The surface that this nanobody (VHH) covers on the DUF779 domain-containing protein from Ideonella is formed by strands, a glycine- and cysteine-containing turn, neighbouring loops and helical segments, with aromatic side chains set among polar groups.

Target sequence, possibly one domain of the protein: MTDVPRVVATEAARALLARLRAKHGEILIYQSHGCCDGSTPMAFKPTELNLGKDDLRYGEIDGTPLWMGRTQVDYTIGTQLILDVGQGSLGTFSLEDGEGQHFKTTSRAWTDQEFAWLRANPLE

Starting nanobody: QVQLVETGGGLVQPGGSLRLSCTASGFISSDSVLTWYRQAPGKQRELVAVILGGGSITNYTDSVRGRFTISRDNTKNMVYLQMNSLKPEDTAVYYCNVLFNESWGQGTQVTVSS

A model of the two together, with the target as the first chain:
């Protein structure tokens, strides 16, 4: 069984991340939410964050780390997180806001084989 | 949708301080993106401050950076904006919201005047 990534990205999301890295240098993604079950991952420079022990490095996409609050992990770990792109700015201070785009997530259920691998290879 | 109520506005002299409060009628998780906006007469609503990541990430529009502080109390479903060193150009109606929420409160008026 090859490694099972907990987070993956569409081609569009990888392209947006590449543009952001080209413009801003080192970046990260923080998995954020809105009301009403909406999710909105956001890109930041590491210098814009005050990450601490309540935050967890959940995975990476093309070398770009994705972080989330530890309280989200139980909600998230049951499915593969898929980073995607929506058109339009959300009117926040995130880096992709300057590109007129926003990140979003979808998910898919693990297969039994993937789940077995993940249980043998926990995040921490 | 979540209903928001803004309080704490008032009339204050330049250099003064105010603390705005925002209460929500529904559940707002600690991972939610919470915002303050303001709207001066004849202008469009503008983003002032944002808090996310359970409080680990805050940011501000340049004109208020270093003077305003956004914070939240997750146990009381409250969001605050501490406004220090107030200037006449901070005069506006201030609104809070949560990302993806389409309902707006009535806002709270802040007037900075001699």

Numbering is sequential along each chain, rather than by an antibody scheme. All substitutions are in the binder and are made on the running best, initially the starting nanobody. Structures and effects on binding are computational calls from a model's assessment of the interface, not measurements.

## Mutant 1: S30G+L52Q

S30 in CDR1 grazes target T71, and L52 in CDR2 rests against target F44. Computed binding is essentially unchanged, so the starting design stays. G30 makes no lasting contact, while Q52 hydrogen-bonds to target S32, perhaps offsetting the lost hydrophobic contact.

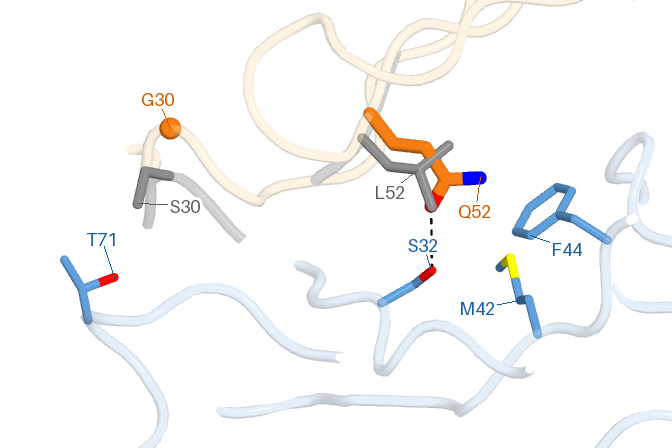
S30G+L52Q near target S32, M42, F44 and T71, with old side chains gray, new ones orange and target residues blue. In every panel, a dashed line is a polar contact in that particular model; a bond that most other predictions lack is treated as absent in the text.

## Mutant 2: D31L

D31 in CDR1 lies against target H33 and Q72, pairing backbones with the first and hydrogen-bonding to the second. The mutant underperforms in silico. Leucine touches both, plus target G69, but neither hydrogen bond survives, suggesting that this site needs polar bonding.

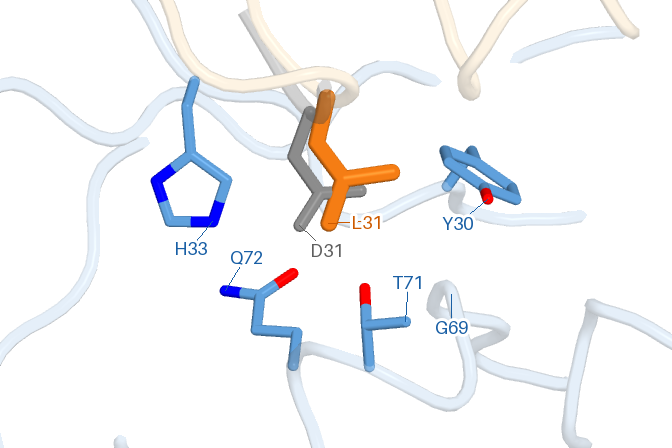
D31L with target H33, G69, T71 and Q72.

## Mutant 3: T58N

T58 in CDR2 only brushes target E48. Computed binding goes down. Asparagine finds no steady partner, and the contacts do not explain the drop.

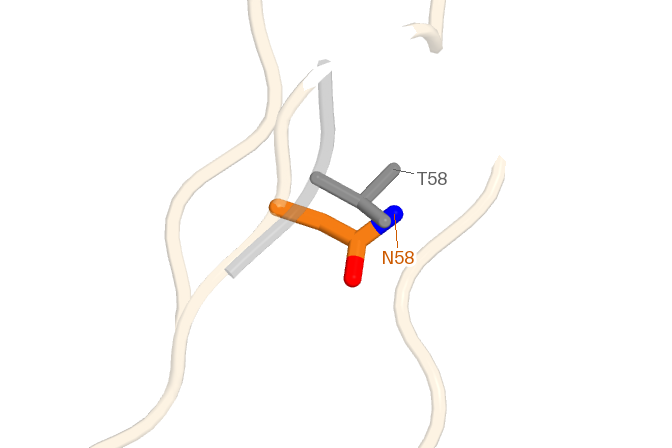
T58N, with no target residue close enough to draw.

## Mutant 4: G53R+S56A

In CDR2, G53 skims target Y30 and D55, while S56 makes a backbone hydrogen bond with target N50. The pair underperforms in silico. R53 reaches target Y30 and L51, bonds to the N50 backbone and forms a salt bridge with D55, but A56 loses hold of the target. The loop may shift unfavourably, though neither substitution can be singled out.

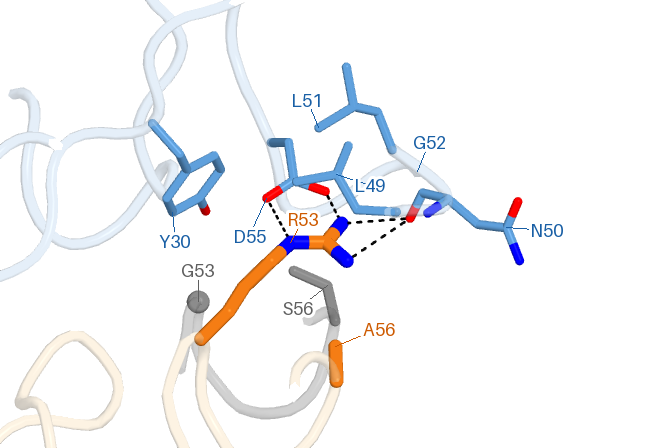
G53R+S56A with target Y30, N50, L51 and D55.

## Mutant 5: S56V+N59V

S56 pairs backbones with target N50, and N59, also in CDR2, leans on target F93. Computed binding falls. Both contacts persist, and V56 adds target Y30 and L49, while binder I57 loses Y30. The valine may merely displace its neighbour, but the cause is unclear.

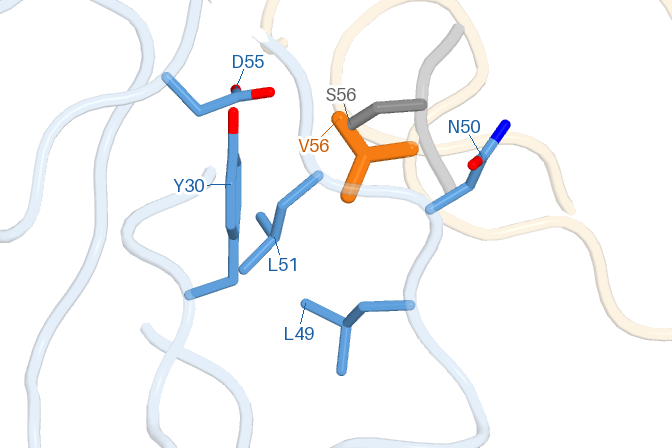
S56V with target Y30, L49 and N50.

## Mutant 6: V33I+G54P

V33 in CDR1 pairs backbones with target H33 and touches M42; G54 in CDR2 has no stable contact. Computed binding drops sharply, and the model cannot place the nanobody reliably. Isoleucine could crowd the backbone pairing, or proline could distort CDR2.

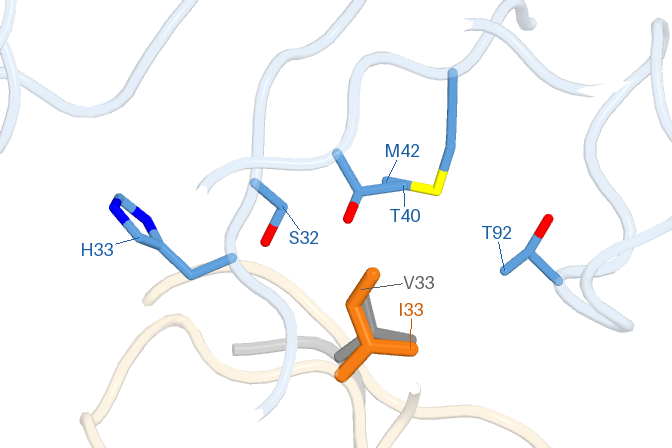
V33I with target S32, H33 and M42.

## Mutant 7: L99Y

L99 in CDR3 shares a backbone hydrogen bond with target C35 and nestles against T40 and L90. This mutant underperforms in silico. Tyrosine keeps C35 and T40 but trades L90 for M42 and T92. Hydrogen bonds from binder D31 to target Q72 and binder S56 to target N50 disappear, so the ring may nudge the whole nanobody.

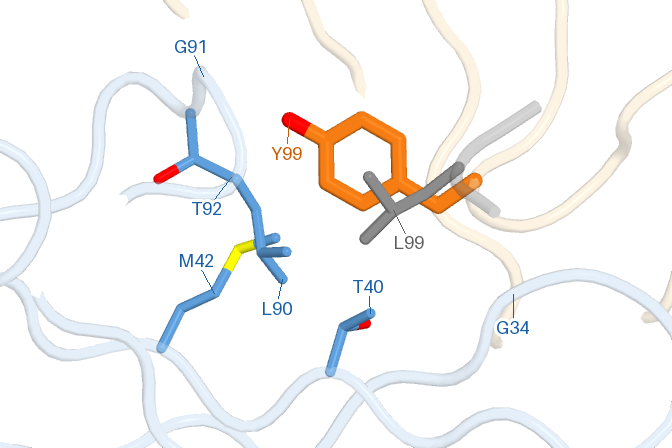
L99Y with target T40, M42, L90 and T92.

## Mutant 8: N59L+F100Y

N59 touches target F93, and F100 in CDR3 lies across target G34, G38, S39, T40 and L90. Computed binding goes up, making this the running best.

L59 spans target F44 and F93, a pairing suited to a nonpolar side chain. Y100 keeps most of the old ring's contacts and hydrogen-bonds to the target S39 backbone. Binder D31 switches its hydrogen bonding from target Q72 to T71 and Y75, and binder S56 releases target N50. Either substitution could supply the gain.

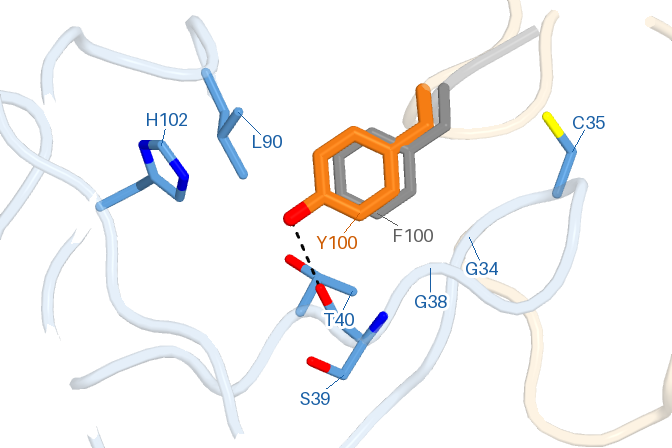
F100Y with target G38, S39, T40 and L90.

## Mutant 9: V33L+V98Y

V33 still contacts target H33 and M42, while V98 in CDR3 sits against target G34 and C35. The mutant underperforms badly in silico, with no trustworthy binding arrangement. Both replacements add bulk near the target's backbone, so crowding at either site is plausible.

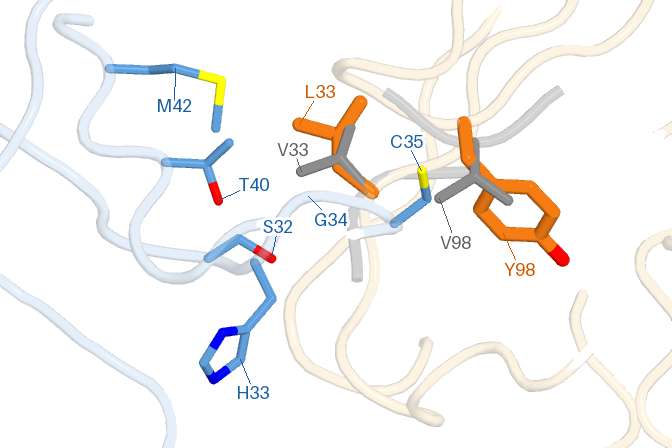
V33L+V98Y with target H33, G34, C35 and M42.

## Mutant 10: G53Y

G53 makes only glancing contact with target Y30. Computed binding goes down steeply. Tyrosine reaches target Y30, D54, G69 and T71 and hydrogen-bonds to T71, which binder D31 now loses as a partner. The new contacts may come at the expense of better ones, or CDR2 may need glycine's flexibility.

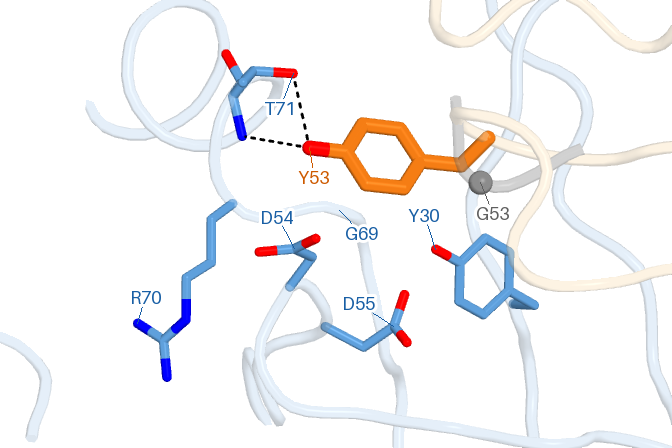
G53Y with target Y30, D54, G69 and T71.

## Mutant 11: S32T+V33T

Binder S32 in CDR1 lightly touches target H33 and G34, while V33 contacts target H33 and M42. The pair outperforms the running best in silico and replaces it.

T32 settles against target G34. T33 retains the backbone pairing with target H33 and adds a hydrogen bond to target S32. Threonine offers a hydroxyl at roughly valine's size, which probably suits this close approach, though the credit belongs to the pair.

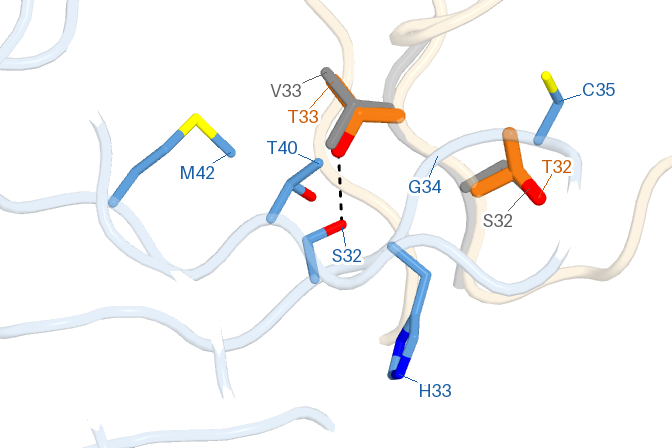
S32T+V33T with target S32, H33, G34 and M42.

## Mutant 12: G55E

G55 in CDR2 has no consistent target contact. Computed binding holds level, and the substitution is not kept. Glutamate lies against target D54 and D55, where repulsion between like charges may cancel any benefit of contact.

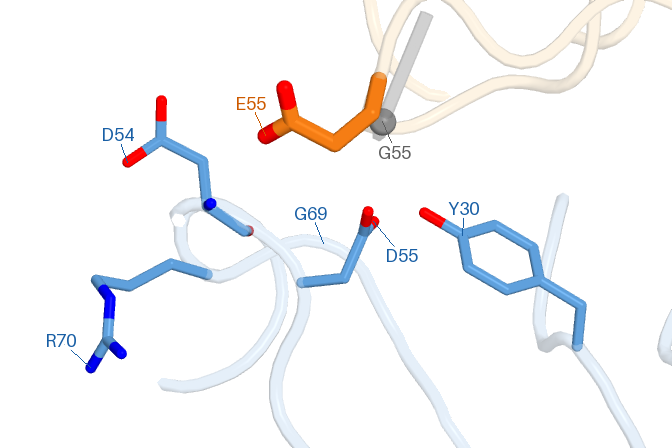
G55E with target Y30, D54 and D55.

## Mutant 13: G55S

The same unengaged glycine becomes serine. The mutant performs comparably in silico, leaving the running best in place. S55 touches target Y30, but this position seems tolerant and contributes little.

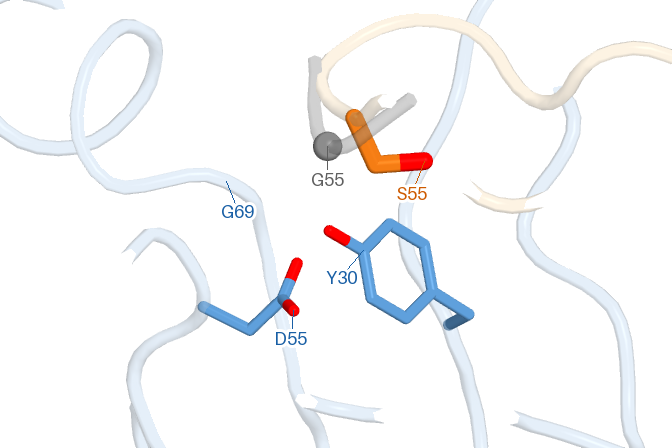
G55S with target Y30, D55 and G69.

## Mutant 14: G53N+L99Q

G53 now hydrogen-bonds through its backbone to target S32; L99 pairs with target C35 and touches T40 and T92. Computed binding falls a long way. N53 bonds to target Y30 and D55, and Q99 keeps C35 and T40, but binder D31 loses target Q72 and Y75. Replacing the glycine, putting an amide in leucine's place, or both may be responsible.

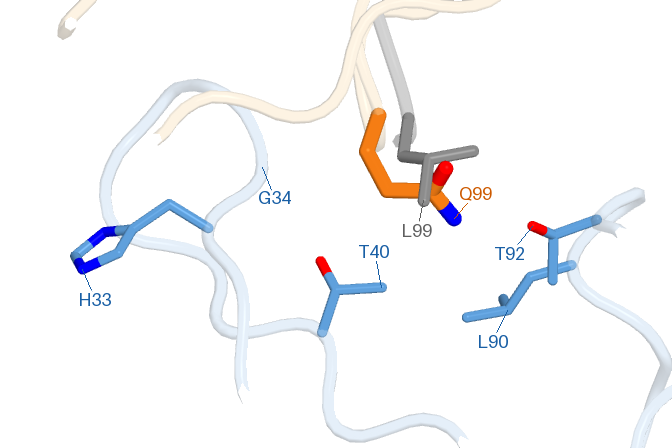
L99Q with target G34, T40, L90 and T92.

## Mutant 15: L59M

L59 rests among target F44, L49 and F93. With methionine, computed binding rises, and the mutant becomes the running best. M59 keeps these partners and also reaches target E48; its longer, flexible chain probably fits the patch better. Binder Y37 also gains a hydrogen bond to the target G91 backbone.

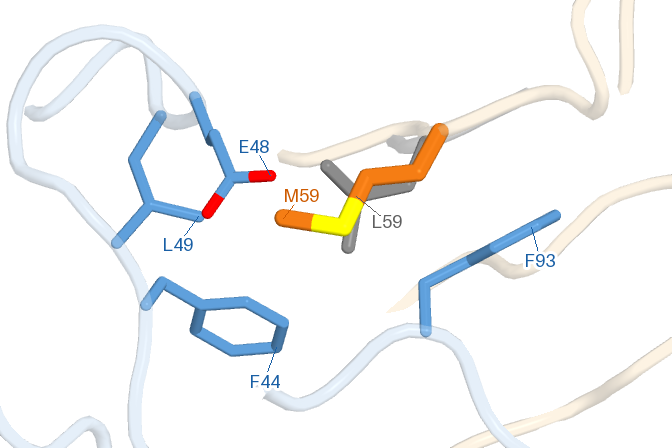
L59M with target F44, E48, L49 and F93.

## Mutant 16: D31I

D31 hydrogen-bonds through its backbone to target S32 and H33, bonds to T71 and Y75, and touches Q72. The mutant underperforms by a wide margin in silico. Isoleucine contacts target H33 and Q72 but makes none of those hydrogen bonds. As with leucine, nonpolar contact appears a poor replacement.

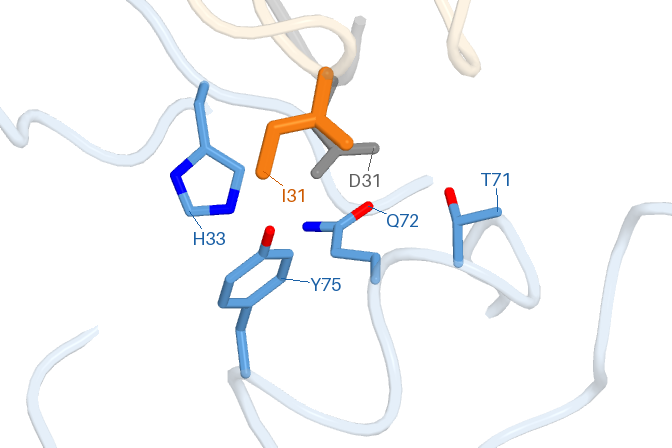
D31I with target H33, T71, Q72 and Y75.

## The final design

Mutant 15 is the overall best, carrying S32T+V33T+N59M+F100Y. Its modelled interface is confident, and it far outperforms the starting nanobody in silico.

Final sequence: QVQLVETGGGLVQPGGSLRLSCTASGFISSDTTLTWYRQAPGKQRELVAVILGGGSITMYTDSVRGRFTISRDNTKNMVYLQMNSLKPEDTAVYYCNVLYNESWGQGTQVTVSS

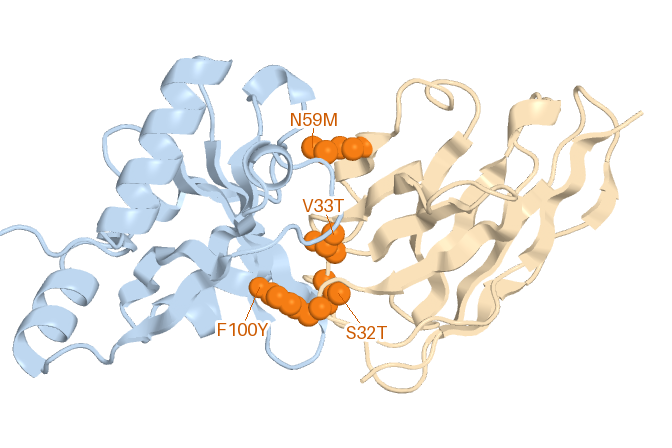
The final complex, with the target pale blue, the binder pale orange and side chains that differ from the start as orange spheres.

## What this target wants

Along target S32 to C35, the predictions favor backbone pairing from binder positions 33 and 99, supported by compact side chains: threonine at 32 and 33 and valine at 98. Aspartate at 31 extends the hydrogen bonding to target T71 and Y75.

Near target T40 and L90, they favor leucine at 99 and tyrosine at 100, which can bond to the target S39 backbone, although tyrosine is only tested alongside N59L. The patch around target F44, L49 and F93 suits a flexible hydrophobic residue at 59, with methionine ahead of leucine. Binder L47, V50 and T61 also cover F93 but are untested.

The predictions argue against aliphatic replacements at 31, tyrosine at 53 or 99, and asparagine at 58. Paired substitutions also caution, less conclusively, against other side chains at 53, proline at 54 and extra bulk at 33 or 98. Added contacts, even a salt bridge, do not reliably raise computed binding when existing hydrogen bonds are lost.